# Editing a minibinder against an HTH asnC-type protein

The surface this binder covers is mostly loop, with exposed aromatic rings and backbone groups available for hydrogen bonding. A strand contributes an aspartate, and a neighboring helix adds a threonine, a serine and an arginine. The patch belongs to an HTH asnC-type domain-containing protein from Sphingomonadaceae, and the 64-residue minibinder meets it mainly through its first helix.

Target sequence: MPVPYSRPGSLDPIDLKILAALHADGRLSKVRLARAVGLSPTPCAARIDRLEAADIIRGYHAALDVERLGNLSQFVVTVSIKDYTTQKSRQFEAIVGESLYIVACDAVFGAVDYVMRIFARNVRHYHAIMEPFLAMEMDYTTYPVSKNMRDRAGLDLIQLLGPQS

Starting binder: SITLAEKNAIRLANIAEDYGITDRDAVLELVKRAGLELTPEQRAEFRAVFDRLFDELMREIAAR

In silico complex, binder last:
Amino acid sequence: MPVPYSRPGSLDPIDLKILAALHADGRLSKVRLARAVGLSPTPCAARIDRLEAADIIRGYHAALDVERLGNLSQFVVTVSIKDYTTQKSRQFEAIVGESLYIVACDAVFGAVDYVMRIFARNVRHYHAIMEPFLAMEMDYTTYPVSKNMRDRAGLDLIQLLGPQS
Amino acid sequence: SITLAEKNAIRLANIAEDYGITDRDAVLELVKRAGLELTPEQRAEFRAVFDRLFDELMREIAAR
């Protein structure tokens, strides 16, 4: 289903505080969340329900240090499709969609077409994950990740979306 | 081979198709917000290619 390319313009400052608090700690109790944003629990819960119904809150997930769960390797891969066309982009994206191990893939503007993040058991498995792409005429560059310095958990929604900008 | 301007135009047309955006100015605003820096020559080529692709997409949608 297509999603409009516009930000919801009706989020008020309390909605942003709720989103920021839940983004930082998705296990906050309703009481603690309400206190943090200056509401009683009932109106706070109503706002959360509305944000969930609007698909602004799309779910709640544990943030895992998956590298420590096993000897997993993480790779960042840049992809440039030769003689780029819509058909080739659809083909590439279909291969990505079939993979269990490509955990993020952004289409980007510029000389690079896609940036992917891949988790693999080892380098041999990484090559197996990349094998379906070999039929495509593309260049790619592989960056084995040595350290995850920071992830999207550091996103400051108040600073980014706050009032009066 | 394909120029950078042509590639970016194709990419933007794909966004319009994927998200069902039929407002040309709304789609073009996405590139402006992305801060993609193009020379005047690249911008003219980008726009010509994009307009052709977008018009083609709109004709396809109208034919459904």

All structures and binding outcomes here are computed, not measured. Each step edits the template, meaning the best binder so far.

## Step 1: I21H and V31R

With I21H and V31R, the binder scores below the starting design. Its loop residue Ile21 originally rests against the target's Tyr5, and Val31, in helix 2, against the target's Phe109. The variant cannot be placed reliably, but polar replacements plausibly suit those rings less well.

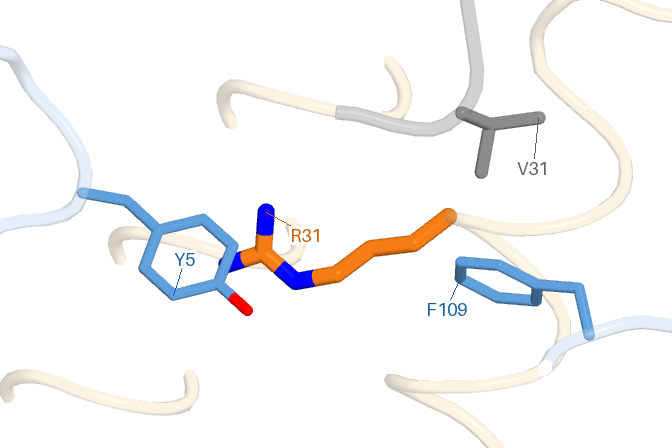
V31R laid onto the template's pose near target Tyr5 and Phe109, with the old side chain gray, the new one orange and target residues blue. In every panel, a dashed line is a polar contact in that particular model; the discussion ignores those that don't recur across predictions.

## Step 2: R11H, L12V and D18Y

R11H, L12V and D18Y, all in helix 1, come out behind in the prediction. In the template, Arg11 pairs with target Asp113 and hydrogen-bonds to the backbone of target Val108. Binder Leu12 touches target Phe109, while binder Asp18 pairs with target Arg90. No dependable complex emerges, though giving up these salt bridges is a likely cost.

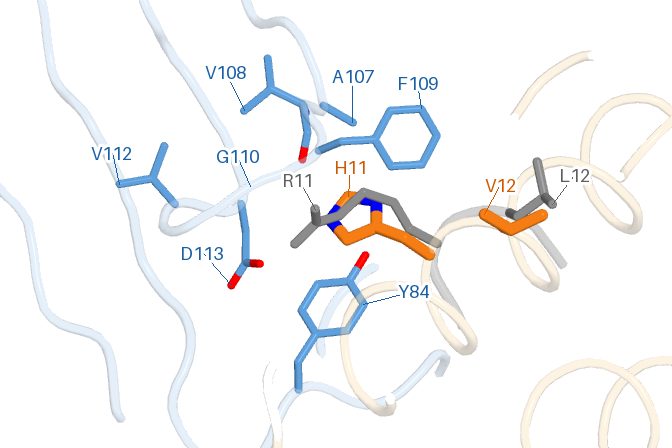
R11H and L12V beside target Val108, Phe109 and Asp113.

## Step 3: I2F, N8M and N14I

The combination of I2F, N8M and N14I is predicted to bind worse. Binder Ile2 lies against target Asp83 and Tyr84. The binder's asparagines make hydrogen bonds, Asn8 to the target's Gly110 backbone and Asn14 to its Thr86 and Ser89. Hydrophobic side chains would probably forfeit those bonds, although the new arrangement is uncertain.

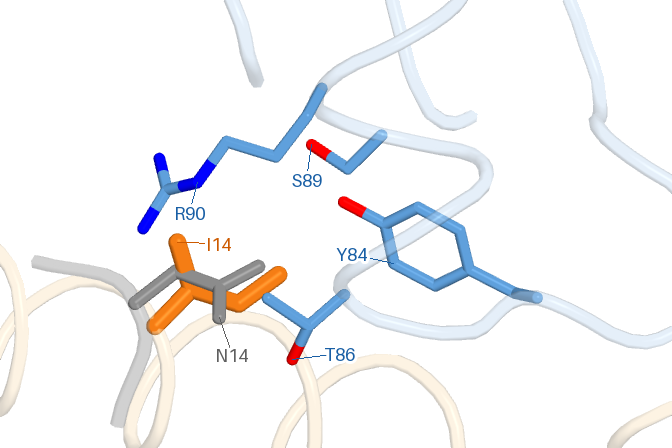
N14I with target Tyr84, Thr86, Ser89 and Arg90.

## Step 4: K7I and R33S

K7I and R33S make binding less likely, by the model. The binder's Lys7 forms a salt bridge with target Asp113 and bonds to the backbone of target Gly110 and Ala111, whereas its Arg33 only grazes target Tyr5. That makes the lost lysine the stronger suspect, though there is no trustworthy structure to check.

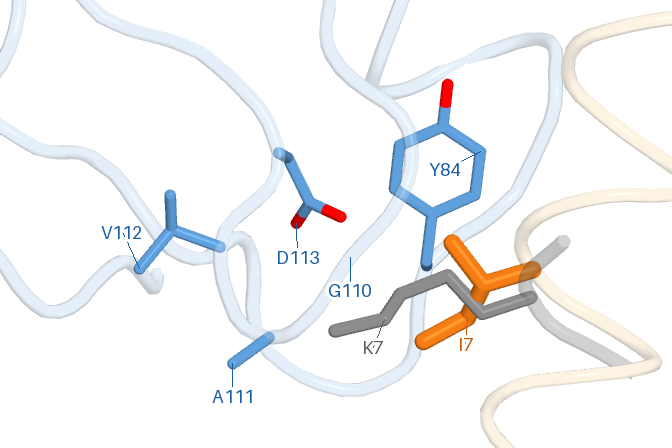
K7I near target Gly110, Ala111 and Asp113.

## Step 5: L4F and L30I

L4F and L30I come out far ahead in the prediction, and both enter the template. Early in helix 1, Leu4 touched target Gly110, and the broader phenylalanine also reaches Ala111. In helix 2, swapping leucine for isoleucine moves position 30's contact from target Tyr5 to Phe109.

Elsewhere, binder Tyr19 shifts from target Val3 to Pro4, and binder Asn8 leaves target Phe109. A closer nonpolar fit around the target loop may explain the gain, but neither edit can be credited alone.

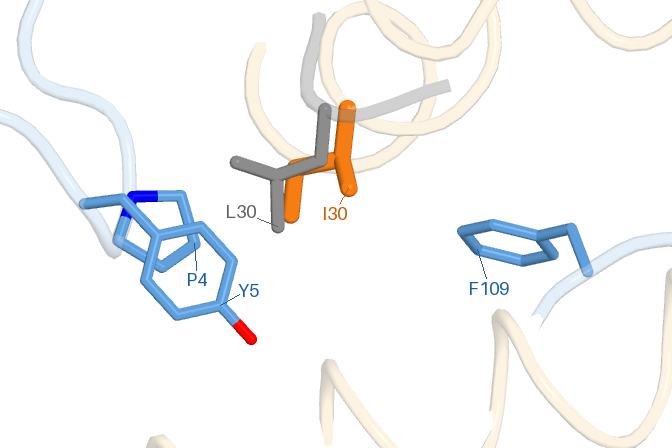
L30I among target Pro4, Tyr5 and Phe109.

## Step 6: R11K, N14Q and I15V

Adding R11K, N14Q and I15V gives a design that scores far above the template and replaces it. Binder Lys11 retains arginine's salt bridge to target Asp113 and its bond to the Val108 backbone. It gives up a hydrogen bond to target Tyr84 but adds bonds to the backbone of Gly110 and Val112. Lysine's compact charged tip seems to fit this loop better than arginine's flat, wide one.

Binder Gln14, a carbon longer than asparagine, bonds to target Tyr84 and Ser89 as well as Thr86. The smaller binder Val15 only brushes target Phe109, which also loses contact with binder Ala34. The richer polar network may outweigh that lost packing.

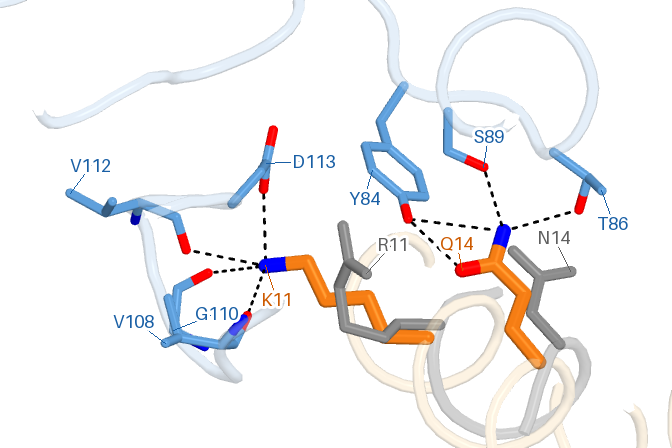
R11K and N14Q with target Tyr84, Thr86, Ser89, Val108, Gly110, Val112 and Asp113.

## Step 7: S1E and N8H

Predicted binding is worse with S1E and N8H. Where binder Ser1 hardly met target Asp83, glutamate brings a like charge close. Binder His8 keeps the bond to target Gly110 and adds contact with Phe109, but binder Phe4 and Lys7 both lose their hold on target Ala111. Repulsion, disturbed neighbors or both could be responsible.

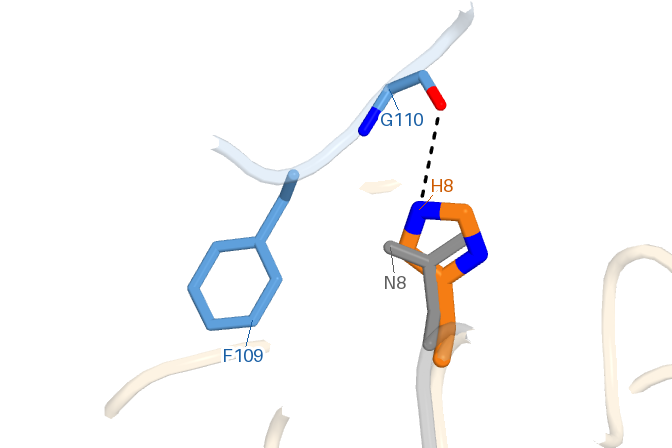
N8H beside target Phe109 and Gly110.

## Step 8: S1K, I2L and K11Y

A binder carrying S1K, I2L and K11Y is far less likely to bind, by the model. The first two edits alter the binder's N-terminal loop near target Asp83. The third puts a bulky, neutral ring where lysine paired with target Asp113. That looks the costliest change, but the variant has no reliable placement to confirm it.

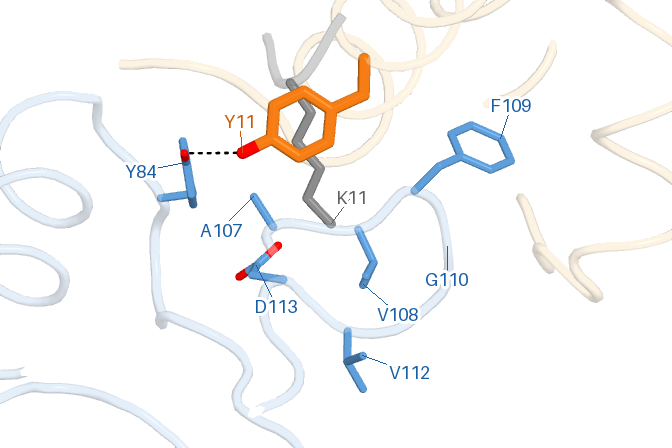
K11Y with target Tyr84 and the stretch from Ala107 to Asp113.

## Step 9: F4L and N8Y

F4L with N8Y falls far behind in the prediction. Back as leucine, binder position 4 has no consistent contact with the target. Binder Tyr8 keeps the bond to target Gly110 and reaches Phe109, yet the binder's lysines lose backbone bonds, Lys7 to target Ala111 and Lys11 to target Gly110. As with histidine, a ring at position 8 may unsettle its neighbors, though the smaller residue at 4 could also contribute.

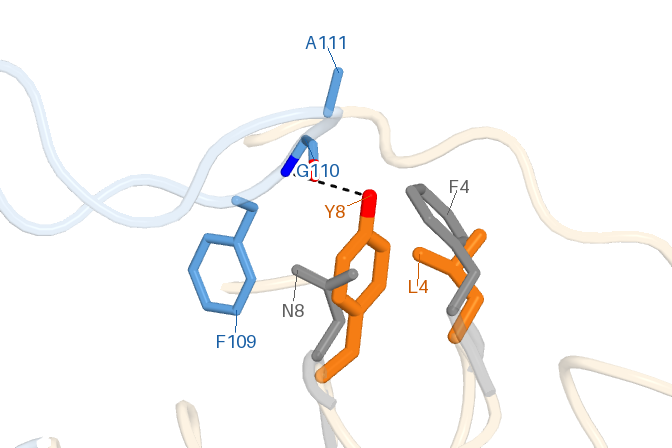
N8Y and F4L near target Phe109, Gly110 and Ala111.

## Step 10: I2M and I10D

Together, I2M and I10D score far below the template. Binder Met2 holds on to target Tyr84 but loses Asp83. In helix 1, Asp10 still touches target Tyr84 and gains a hydrogen bond to Thr86, while binder Gln14 loses its own bond to that threonine and its packing against the tyrosine. A charge is probably a poor substitute for isoleucine's nonpolar cover on this ring.

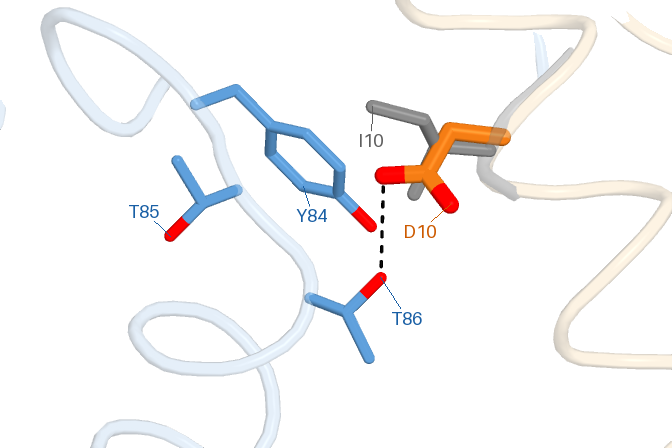
I10D beside target Tyr84, Thr85 and Thr86.

## Step 11: K11I and Q14F

The K11I and Q14F variant is predicted to bind far worse. Neither new side chain can reproduce the template's polar links, from Lys11 to target Asp113 and the adjoining backbone, or from Gln14 to target Tyr84, Thr86 and Ser89. This explanation rests on chemistry, since the model settles on no convincing complex.

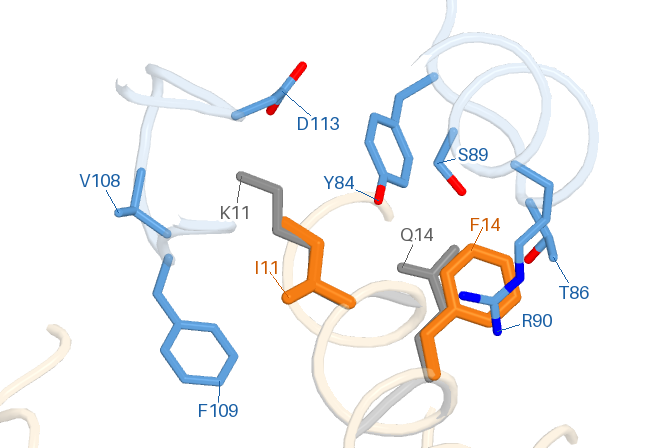
K11I and Q14F laid onto the template's pose, with target Tyr84, Thr86, Ser89 and Asp113.

## Step 12: K7A and Y19I

By the model, K7A and Y19I leave the design much less likely to bind. Binder Ala7 merely skims target Tyr84, with no salt bridge to Asp113 or bond to Ala111. Binder Ile19 loses the contact tyrosine made with target Tyr5. Helix 1 thus gives up anchors toward both ends, which probably explains the drop.

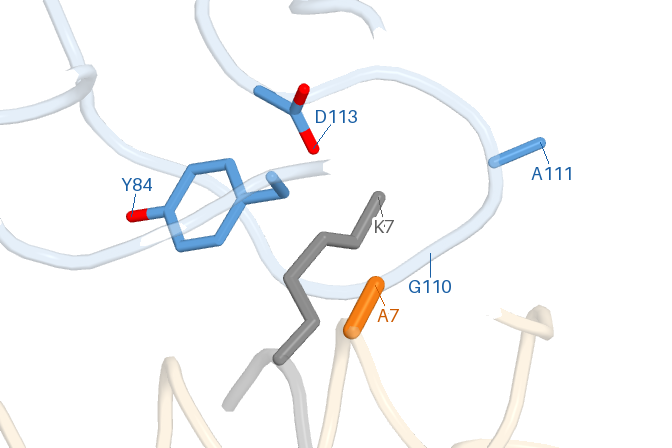
K7A with target Tyr84, Gly110, Ala111 and Asp113.

## Step 13: N8Q and Q14E

N8Q and Q14E score about level with the template and are not carried forward. Binder Gln8 preserves the bond to the target's Gly110 backbone, and binder Glu14 preserves those to target Tyr84, Thr86 and Ser89. These hydroxyl-bearing residues can donate hydrogen bonds to an amide or a carboxylate, which may explain the tolerance despite the like charge of target Glu93 nearby.

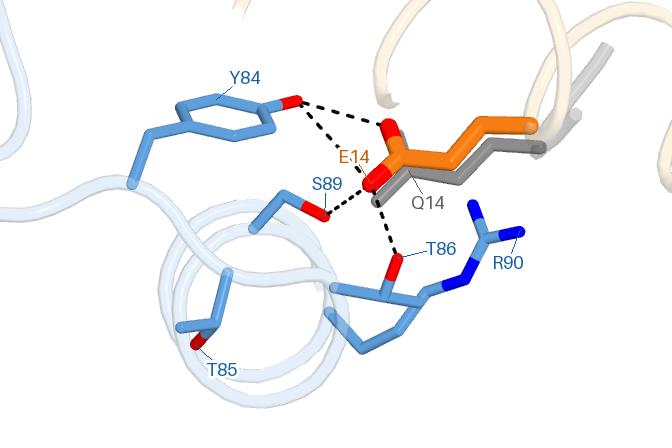
Q14E among target Tyr84, Thr86, Ser89 and Arg90.

## Step 14: K11M and D18E

The prediction puts K11M and D18E far behind. Binder Met11 nestles against target Tyr84, Ala107, Val108 and Phe109 but makes none of lysine's polar links. Binder Lys7 takes over the backbone bonds to target Val108, Gly110 and Val112, abandoning Ala111. Meanwhile, binder Glu18 loses aspartate's salt bridge to target Arg90 despite having the same charge. The lysine's shift suggests that this loop favors a positive group over packing alone.

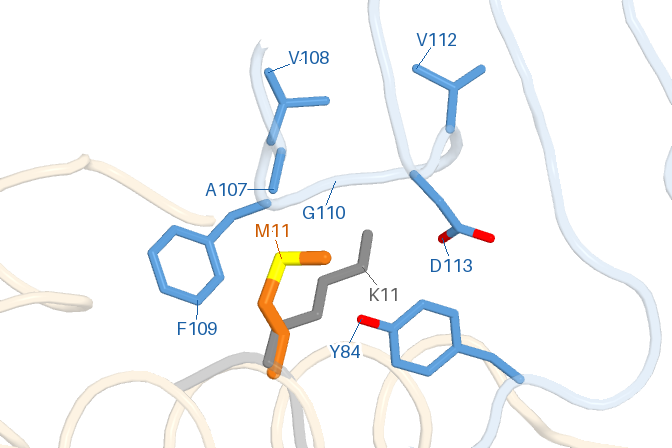
K11M beside target Tyr84 and residues Ala107 through Asp113.

## Step 15: Q14H and Y19I

Q14H paired with Y19I scores below the template. Binder His14 bonds to target Tyr84 and Thr86 and leans on Arg90, but misses glutamine's bond to Ser89. Binder Ile19 again fails to hold target Tyr5. Either loss could account for the result.

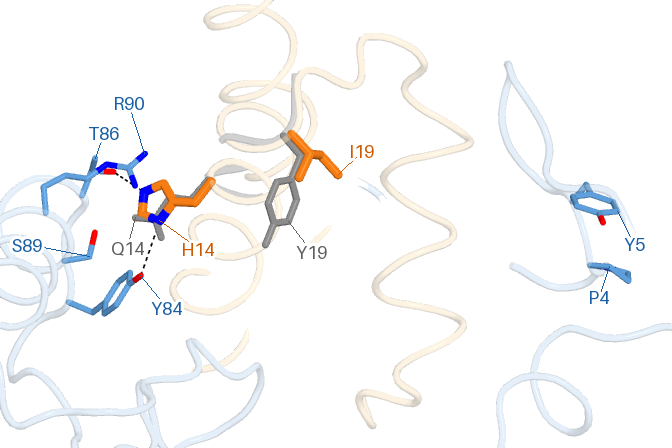
Q14H and Y19I with target Tyr5, Tyr84, Thr86, Ser89 and Arg90.

## Step 16: K11Y and I30V

With K11Y and I30V, predicted binding is much worse. Tyrosine again removes the charge facing target Asp113, while valine shortens a side chain that touched target Tyr5 and Phe109. The variant's position is unresolved, but the outcome matches the earlier step containing K11Y.

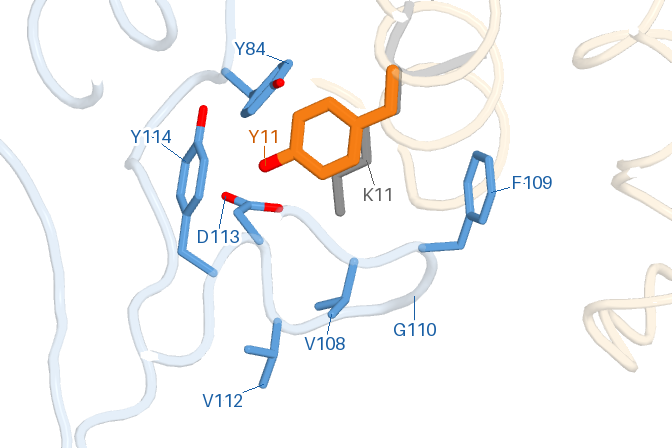
K11Y laid onto the template's pose near target Tyr84, Phe109 and Asp113.

## The resulting design

The best design comes from step 6. It carries L4F, R11K, N14Q, I15V and L30I, scores far above the start and has a confidently predicted interface.

Final binder: SITFAEKNAIKLAQVAEDYGITDRDAVLEIVKRAGLELTPEQRAEFRAVFDRLFDELMREIAAR

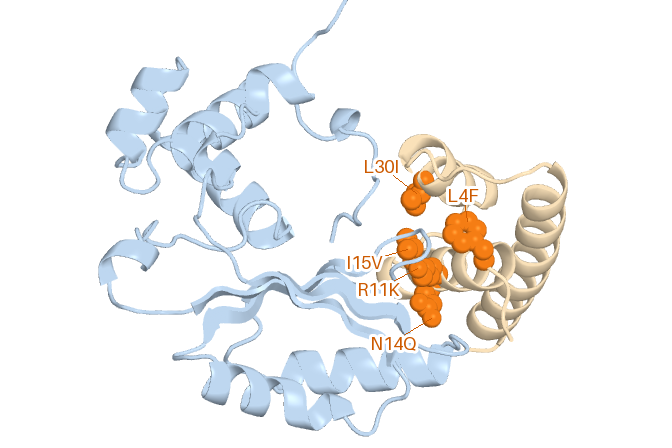
The whole final complex, with the target pale blue, the binder pale orange and side chains that differ from the start as orange spheres.

## What this target wants

The predictions favor lysines at binder positions 7 and 11, where they pair with target Asp113 and bond to the adjoining loop backbone. Position 14 suits a flexible hydrogen-bonding side chain, glutamine or apparently glutamate, facing target Tyr84, Thr86 and Ser89. An amide fits position 8, and binder Glu17 and Asp18 complement target Arg90.

Around this polar center, the model prefers nonpolar cover: binder Phe4 over target Gly110 and Ala111, binder Ile2 and Ile10 on target Tyr84, binder Tyr19 on target Tyr5, and binder Leu12, Ile30 and Val31 around target Phe109.

The predictions argue against removing either lysine's charge, putting a ring at 8, introducing charge at 10 or 31, making 14 hydrophobic, or replacing the tyrosine at 19 with isoleucine. Because every step combines edits, each of these preferences is an inference from the contacts and recurring outcomes.